Designing a minibinder for G-protein-signaling modulator 2

Target, G-protein-signaling modulator 2 from Clupeocephala: MESSCLDLALEGERLCKSGDYRVGVSFFESAIQVGTEDLQILSAIYSQLGNAYFHLQEYNKALEYHRHDLTLTRTIGDDLGEAKASGNLGNTLKLLGRYDEAVVCCQRHLDITRAMYDKVGHLLVVSQNNKDLF

Starting binder: DDDDDDDDEILEEFKFMVSVVLLNMFGVDRLEYIKIMRRAEDDPSSPEDILDFFEEILEKFGEDEDDPEKLEMLKEVIEMIEEFRKMLQ

Predicted structure:
């Protein structure tokens, strides 16, 4: 069930926030096993697994999950998720000394983030003008 | 009917602005973000109720923020929510 998957993932997040990364990983893995049709939830679970493995100093696993996250965010058109995944992937690559790859990921993160802030500014201007029509 | 469709489009614009603020400006974890946004959509909610929820969330995240650029964007988004909510009544 989707809610069961999300409940397991949220418990995994709580455990990671308290410092219990290994137990948190087992909850995220159980959430994936239960499954979900909401690909944004699956993407967020991959993100958390990448972060948890990073804290466990299992950097190649962190890299694997951040790449899964990046691929999924692109597949579903989740630009905000792609920005987060690109940044996390870039940070993991920097730690691994793979700087040329890290630069590409960090640049992608910055490009998306700038575009998102520019769009917010545009929407604020447009909405201010439109309220005069109401 | 057309007014209802326009309200949905404007709500999606507010949802996008709130999402950028939460995810990019405040760095909210993506699972926490999903939980927040699902609460806005889980119950049958009027546009006013959704906007009230967005405003409450933005105010919560702004309570300890000192960066004047972040505070200015937060203020502008909140003010626009308040103006649109008045227009819905």
């Amino acid at each position: 069930m989707e809610s069961s998957c999300l409940d397991l993932a949220l418990e995994g997040e709580r455990l990671c926030k308290s410092g219990d990364y290994r137990v948190g990983v087992s909850f995220f893995e159980s959430a994936i096993q239960v499954g979900t049709e909401d690909l944004q939830i699956l993407s967020a679970i991959y993100s958390q697994l990448g972060n948890a493995y990073f804290h466990l100093q299992e950097y190649n696993k962190a890299l694997e999950y951040h790449r899964h996250d990046l691929t999924l965010t692109r597949t579903i058109g989740d630009d905000l998720g792609e920005a987060k995944a690109s940044g996390n992937l870039g940070n993991t690559l920097k730690l691994l000394g793979r700087y040329d790859e890290a630069v590409v990921c960090c640049q992608r993160h910055l490009d998306i983030t700038r575009a998102m802030y520019d769009k917010v500014g545009h929407l604020l201007v447009v909405s201010q003008n439109n309220k005069d029509l109401f | 009917d057309d007014d209802d469709d326009d309200d949905d489009e404007i709500l999606e614009e507010f949802k996008f602005m709130v999402s950028v603020v939460l995810l990019n400006m405040f760095g909210v974890d993506r699972l926490e973000y999903i939980k927040i946004m699902r609460r806005a959509e889980d119950d049958p909610s009027s546009p006013e109720d959704i906007l009230d929820f967005f405003e409450e969330i933005l105010e919560k995240f702004g309570e300890d923020e000192d960066d004047p650029e972040k505070l200015e964007m937060l203020k502008e988004v909140i003010e626009m929510i308040e103006e649109f909510r008045k227009m819905l009544q």

Every structure and effect on binding described here comes from computation, not experiment.

Trial 1. Binder M25 rests against target Y117 and hydrogen-bonds to it through the backbone. Does M25F enhance binding over the starting design? Result: No, it is predicted to reduce binding. F25 still touches Y117, but the hydrogen bond disappears, perhaps because the rigid ring shifts the backbone.

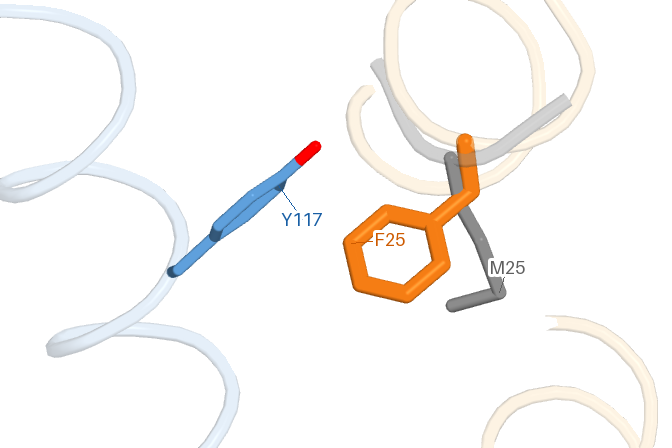
M25F beside target Y117, with the old side chain gray, the new one orange and target residues blue. Dashes in these pictures mark polar contacts in a single prediction; the text goes by what most predictions agree on, which may be fewer bonds.

Trial 2. Binder E83 lies against target K131. Is there any binding benefit from E83D? Result: No predicted benefit, and no harm. The shorter acid adds a salt bridge to K131, but competition from water may leave that pairing worth little. The starting design remains the current lead.

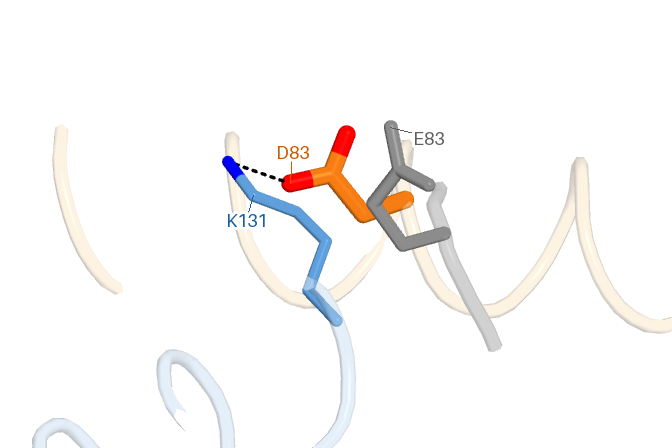
E83D with target K131.

Trial 3. Binder E76, in helix 4, touches target L124. How does E76I stack up against the current lead? Result: Behind it, as modelled. I76 still meets L124, but binder M17, V20 and N24 lose contact with target L124, M116 and Y117, respectively. The branched side chain may disturb how neighbouring helix 1 sits.

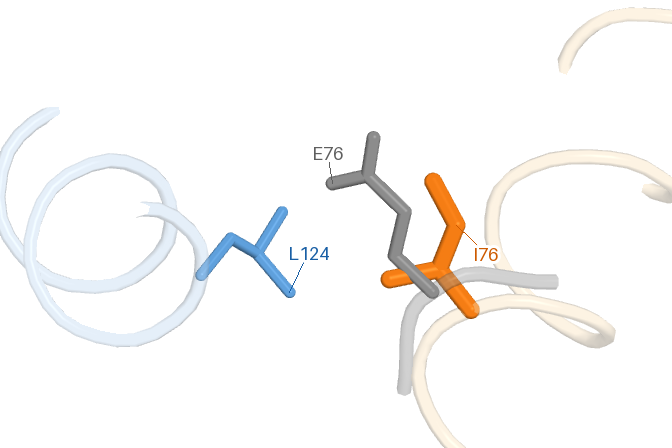
E76I with target L124.

Trial 4. Binder G27 grazes target K84, while binder R30 hydrogen-bonds to target S43, forms a salt bridge with D69 and touches A44, G81 and K84. Do G27D and R30I together enhance binding? Result: No, predicted binding falls. D27 pairs with K84, but I30 keeps only the A44 and K84 contacts. Losing arginine's polar bonds is a plausible cost, though the changes are not separated.

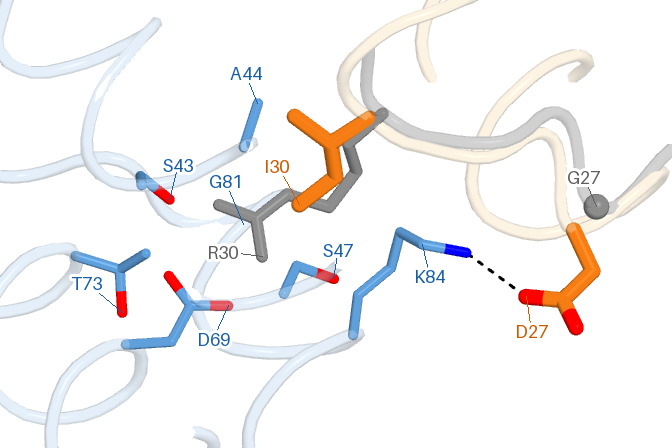
G27D and R30I with target S43, A44, D69, G81 and K84.

Trial 5. Binder S19 just brushes target L80. Does S19R bring any binding benefit? Result: Neither benefit nor harm is predicted. R19 leans on L80 and forms a salt bridge with target D78. Contacts lost elsewhere, including those of binder M73 and E83, may offset the gain.

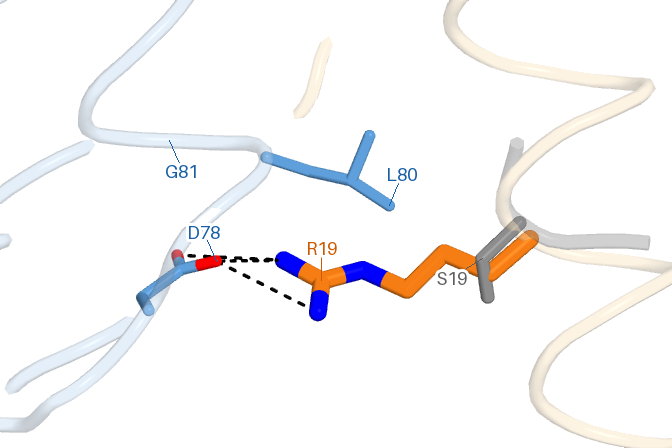
S19R with target D78, L80 and G81.

Trial 6. Binder V20, in helix 1, nestles among target M116, Y117 and V120. How does V20L compare with the current lead? Result: Far behind it in predicted binding. The variant has no reliable placement on the target, suggesting that this hydrophobic site has little room for a longer side chain.

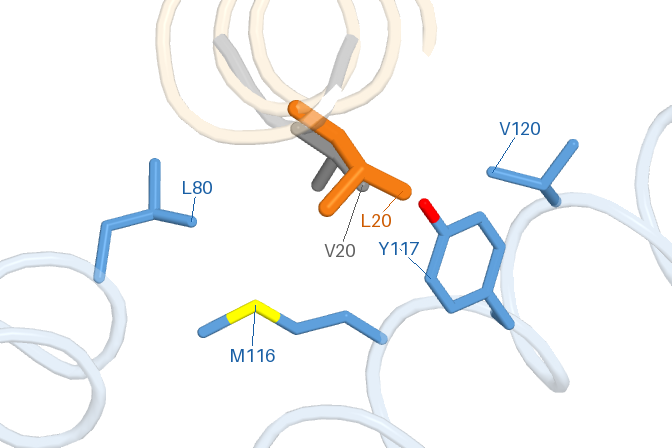
V20L with target L80, M116, Y117 and V120.

Trial 7. In the binder, loop residue V28 skims target K84, D29 pairs with target K17 but sits near the like-charged target E13, and E83 touches target K131. Does combining V28P, D29I and E83Q enhance binding? Result: No, predicted binding drops sharply, and the arrangement of the complex becomes uncertain. Proline might distort the loop, but no single change can be blamed.

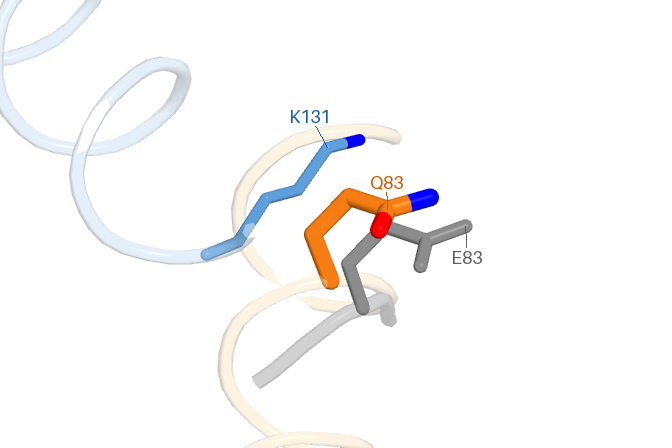
E83Q, laid onto the earlier design's pose, with target K131.

Trial 8. Binder K60 and L74 make no lasting contact with the target. Is anything gained from K60D with L74I? Result: No predicted gain or loss. Neither new residue engages the target, which probably explains the indifference, although binder M25's hydrogen bond to target Y117 is lost.

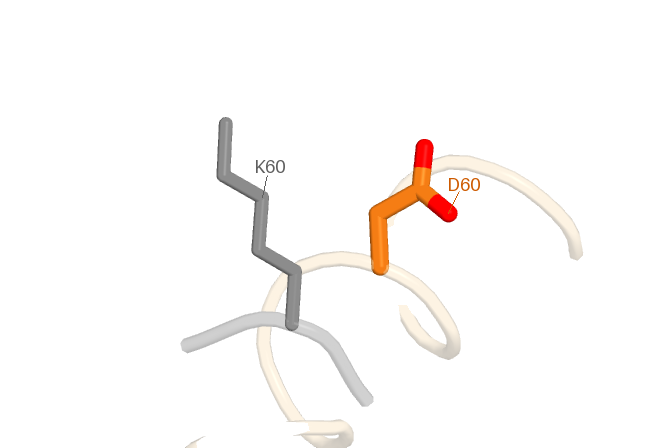
K60D, with no target residue close enough to draw.

Trial 9. Binder K35, in helix 2, lies against target L10. Where does K35R stand against the current lead? Result: Ahead of it in predicted binding. R35 keeps the L10 contact and adds a salt bridge to target E13, while binder R30 and L31 gain backbone hydrogen bonds with target Q48. Arginine's longer reach and broad charged tip probably suit this acidic spot. This variant becomes the current lead.

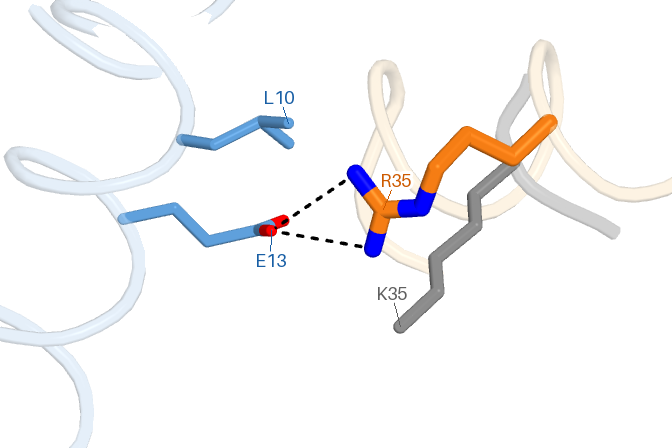
K35R with target L10 and E13.

Trial 10. Binder S19 makes only glancing contact with target L80. Does S19I enhance binding? Result: No, predicted binding is greatly reduced, and no dependable docking emerges. Since the larger arginine is tolerated here, size alone is an unlikely cause. Branching next to the backbone, or the loss of polarity, may be responsible.

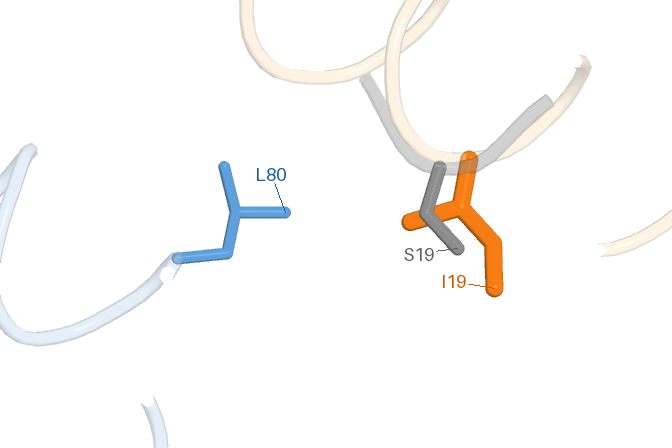
S19I with target L80.

Trial 11. Binder N24 touches target Y117, and binder D29 sits near target E13, acid facing acid. Is there a binding benefit from N24L with D29S? Result: Yes, a predicted benefit. L24 settles among target L80, T113 and M116, and S29 hydrogen-bonds to E13. The backbones of binder L23 and V28 also bond to target K84, while those of R30 and L31 release target Q48. Filling a largely hydrophobic patch and removing a repulsion could both help, so the credit stays with the pair. Both enter the current lead.

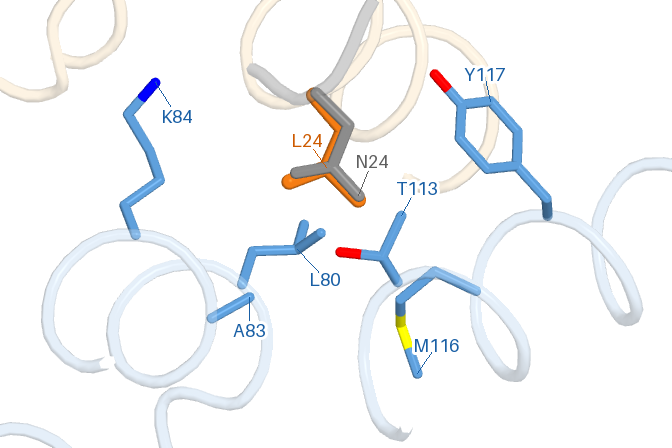
N24L with target L80, T113, M116 and Y117.

Trial 12. Binder F16 covers target M116, K119, V120 and L123; binder M17 meets V120, L123 and L124; and binder L31 touches target A9, L10, E13 and A44. How do F16L, M17F and L31Y together measure up to the current lead? Result: Far behind it, by prediction. The binder cannot be placed with confidence. New rings at 17 and 31 may crowd both contact regions, but their effects are not isolated.

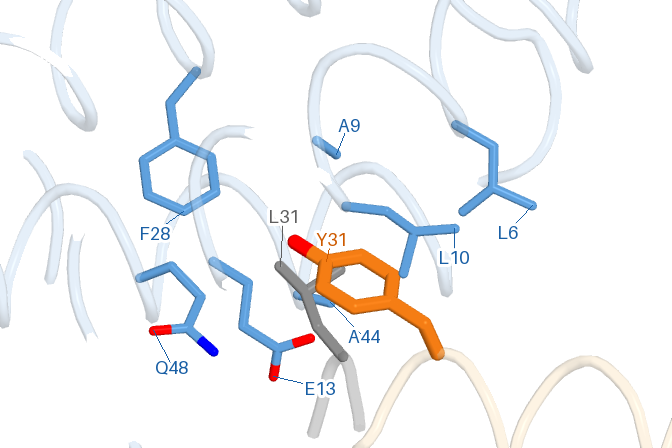
L31Y with target A9, L10, E13 and A44.

Trial 13. Binder F16 and L31 hold those same contacts, while binder R30 bonds to target S43, S47 and D69 and touches G81 and K84. Do F16L, R30K and L31N enhance binding? Result: No, a large loss is predicted. L16 retains only target K119, and N31 only A44. K30 hydrogen-bonds to target Q40 and S43 and trades D69 for D78. Thinner packing and the rearranged polar bonds may both contribute.

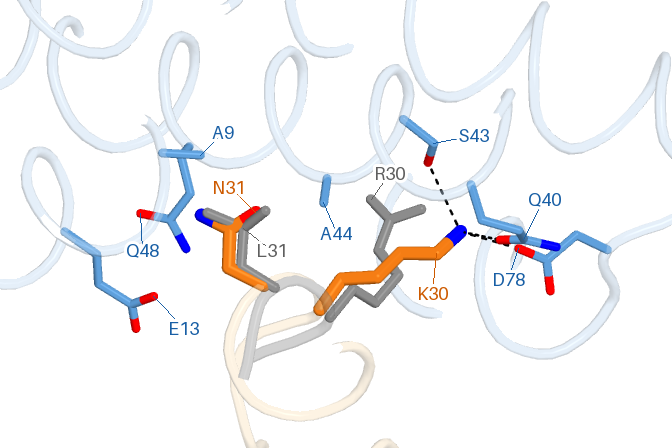
R30K and L31N with target Q40, S43, A44 and D78.

Trial 14. Binder E13 touches target L123, the backbone of binder V28 bonds to target K84, and binder E79 has no stable partner on the target. Any binding benefit from E13K, V28A and E79R? Result: None is predicted, and no harm either. K13 still touches L123, A28 keeps the backbone bond, and R79 stays unengaged. These interactions apparently depend little on the original side chains.

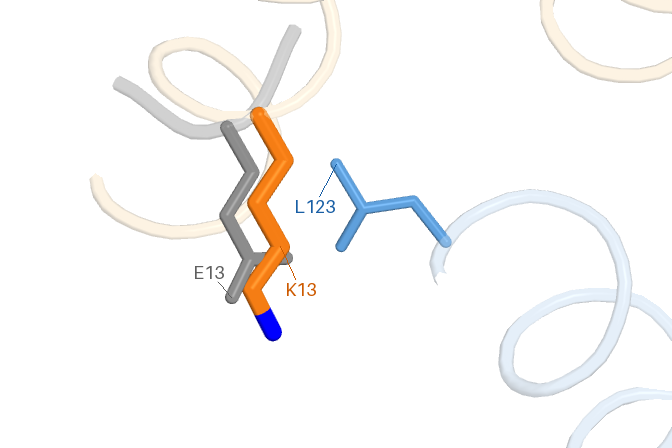
E13K with target L123.

Trial 15. Binder E13 meets target L123, binder V20 meets target M116, Y117 and V120, and binder L24 meets target L80, T113 and M116. How do E13Q, V20I and L24F stack up against the current lead? Result: Behind it, as computed. Those contacts persist, and F24 also reaches target A83 and K84, but binder M25 and V28 lose their backbone bonds to Y117 and K84. The added bulk may displace the end of helix 1 and the following loop.

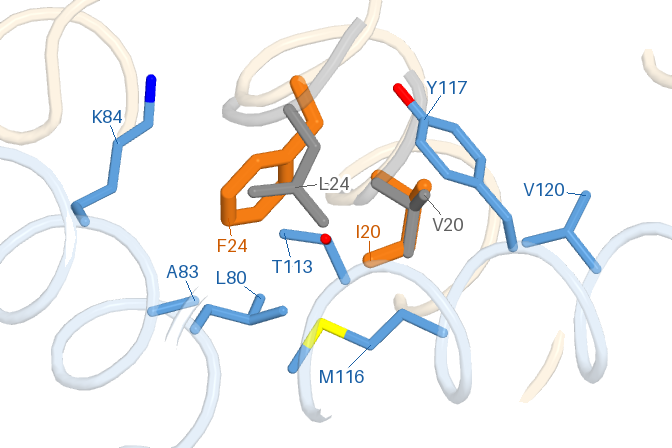
V20I and L24F with target L80, A83, K84, T113, M116, Y117 and V120.

Trial 16. Binder V20 sits against target M116, Y117 and V120, binder R30 bonds to target S43, S47 and D69, and binder E32 lies near the like-charged target E13. Do V20I, R30W and E32Y enhance binding? Result: No, predicted binding falls steeply, with no trustworthy model of the complex. Tryptophan cannot supply arginine's salt bridge, but the other changes may share the blame.

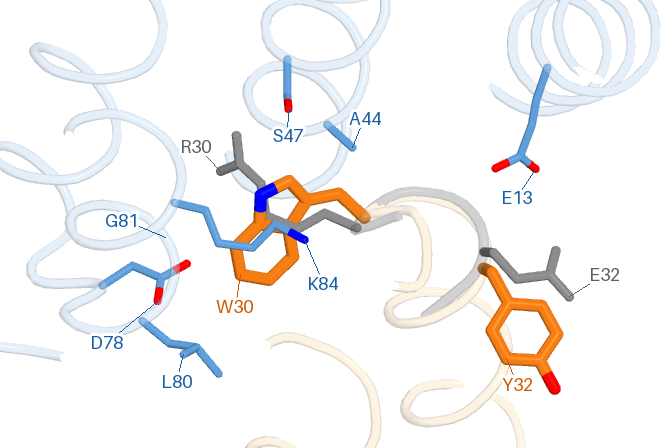
R30W and E32Y with target E13, A44, S47, G81 and K84.

Trial 17. Binder E13 touches target L123, binder M73 touches target Y117 and V120, and binder E83 touches target K131. Is there any benefit from E13N, M73L and E83D? Result: Yes, a predicted binding benefit. N13 stays on L123, L73 keeps only Y117, and D83 adds a salt bridge to K131. Binder M80 and F84 pick up target Q128 and S127, respectively, so helix 4 may seat better. E83D alone made little difference earlier, and the contacts do not single out a cause. All three join the current lead.

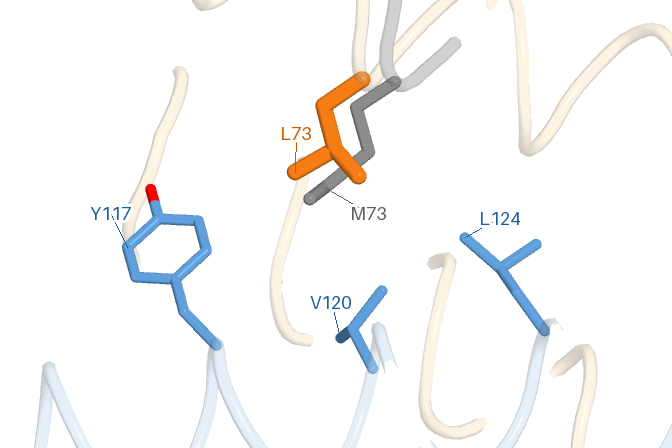
M73L with target Y117, V120 and L124.

Trial 18. Binder I10 grazes target N130, binder F16 covers target M116, K119, V120 and L123, and binder D52 makes no persistent target contact. How do I10Q, F16V and D52E compare with the current lead? Result: Roughly level in predicted binding. Q10 hydrogen-bonds to target S127 and N130, V16 keeps only K119 and L123, and E52 remains unengaged. The new polar bonds may compensate for the lost packing.

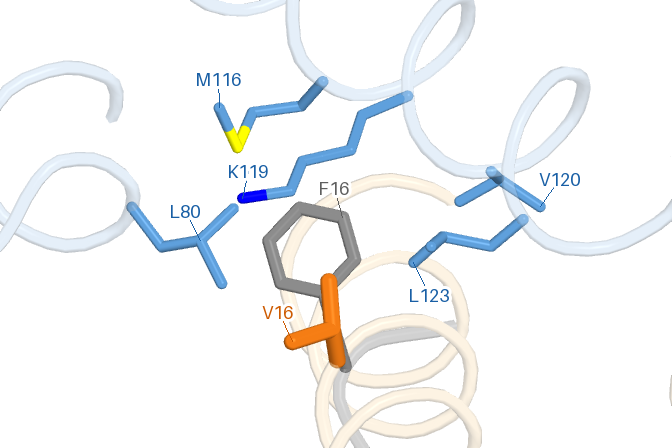
F16V with target M116, K119, V120 and L123.

Trial 19. Binder M17 lies across target V120, L123 and L124. Does M17W enhance binding? Result: No, it greatly reduces predicted binding. W17 touches the same residues, but binder V20 loses target M116 and binder M25 loses its hydrogen bond to target Y117. The bulky ring probably pries helix 1 away where flexible methionine fits.

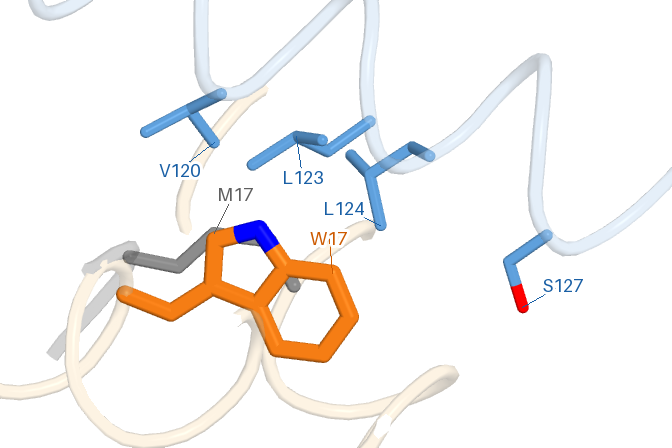
M17W with target V120, L123, L124 and S127.

The best design is the one from trial 17, carrying E13N, N24L, D29S, K35R, M73L and E83D. Its interface is modelled with confidence, and it is predicted to bind far better than the starting design.

Final binder: DDDDDDDDEILENFKFMVSVVLLLMFGVSRLEYIRIMRRAEDDPSSPEDILDFFEEILEKFGEDEDDPEKLELLKEVIEMIEDFRKMLQ

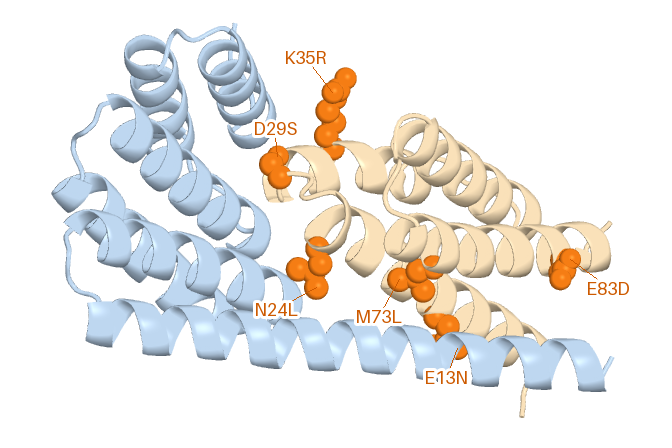
The final complex, with the target pale blue, the binder pale orange and side chains that differ from the start as orange spheres.

What does this target want from a binder? The predictions favor closely fitted hydrophobic side chains along helix 1. Binder F16, M17, V20 and L24 cover target L80, T113, M116, Y117, V120, L123 and L124. Flexible methionine suits position 17, small valine 20 and leucine 24, while 16 can shrink in at least one combination. Just beyond, binder M25 and V28 make backbone bonds to target Y117 and K84.

In the loop and helix 2, the predictions favor a small, neutral, polar residue at 29 facing target E13, arginine at 30 for target S43, S47 and D69, and leucine at 31 against target A9 and A44. The evidence for these comes from combined changes. Arginine at 35, beside target L10, helps on its own, although its salt bridge to E13 is absent from the final model. Helix 4 completes the interface, with hydrophobic L73, V77, M80, F84 and M87 running from target Y117 to F134, and D83 pairing with target K131.

The predictions argue against extra bulk at binder positions 17 and 20, phenylalanine at 25, and isoleucine at 19 or 76. Every combination that replaces binder R30 or L31 also fares worse. An added salt bridge or a broader contact is no guarantee of a predicted gain, particularly when neighbouring residues lose their hold.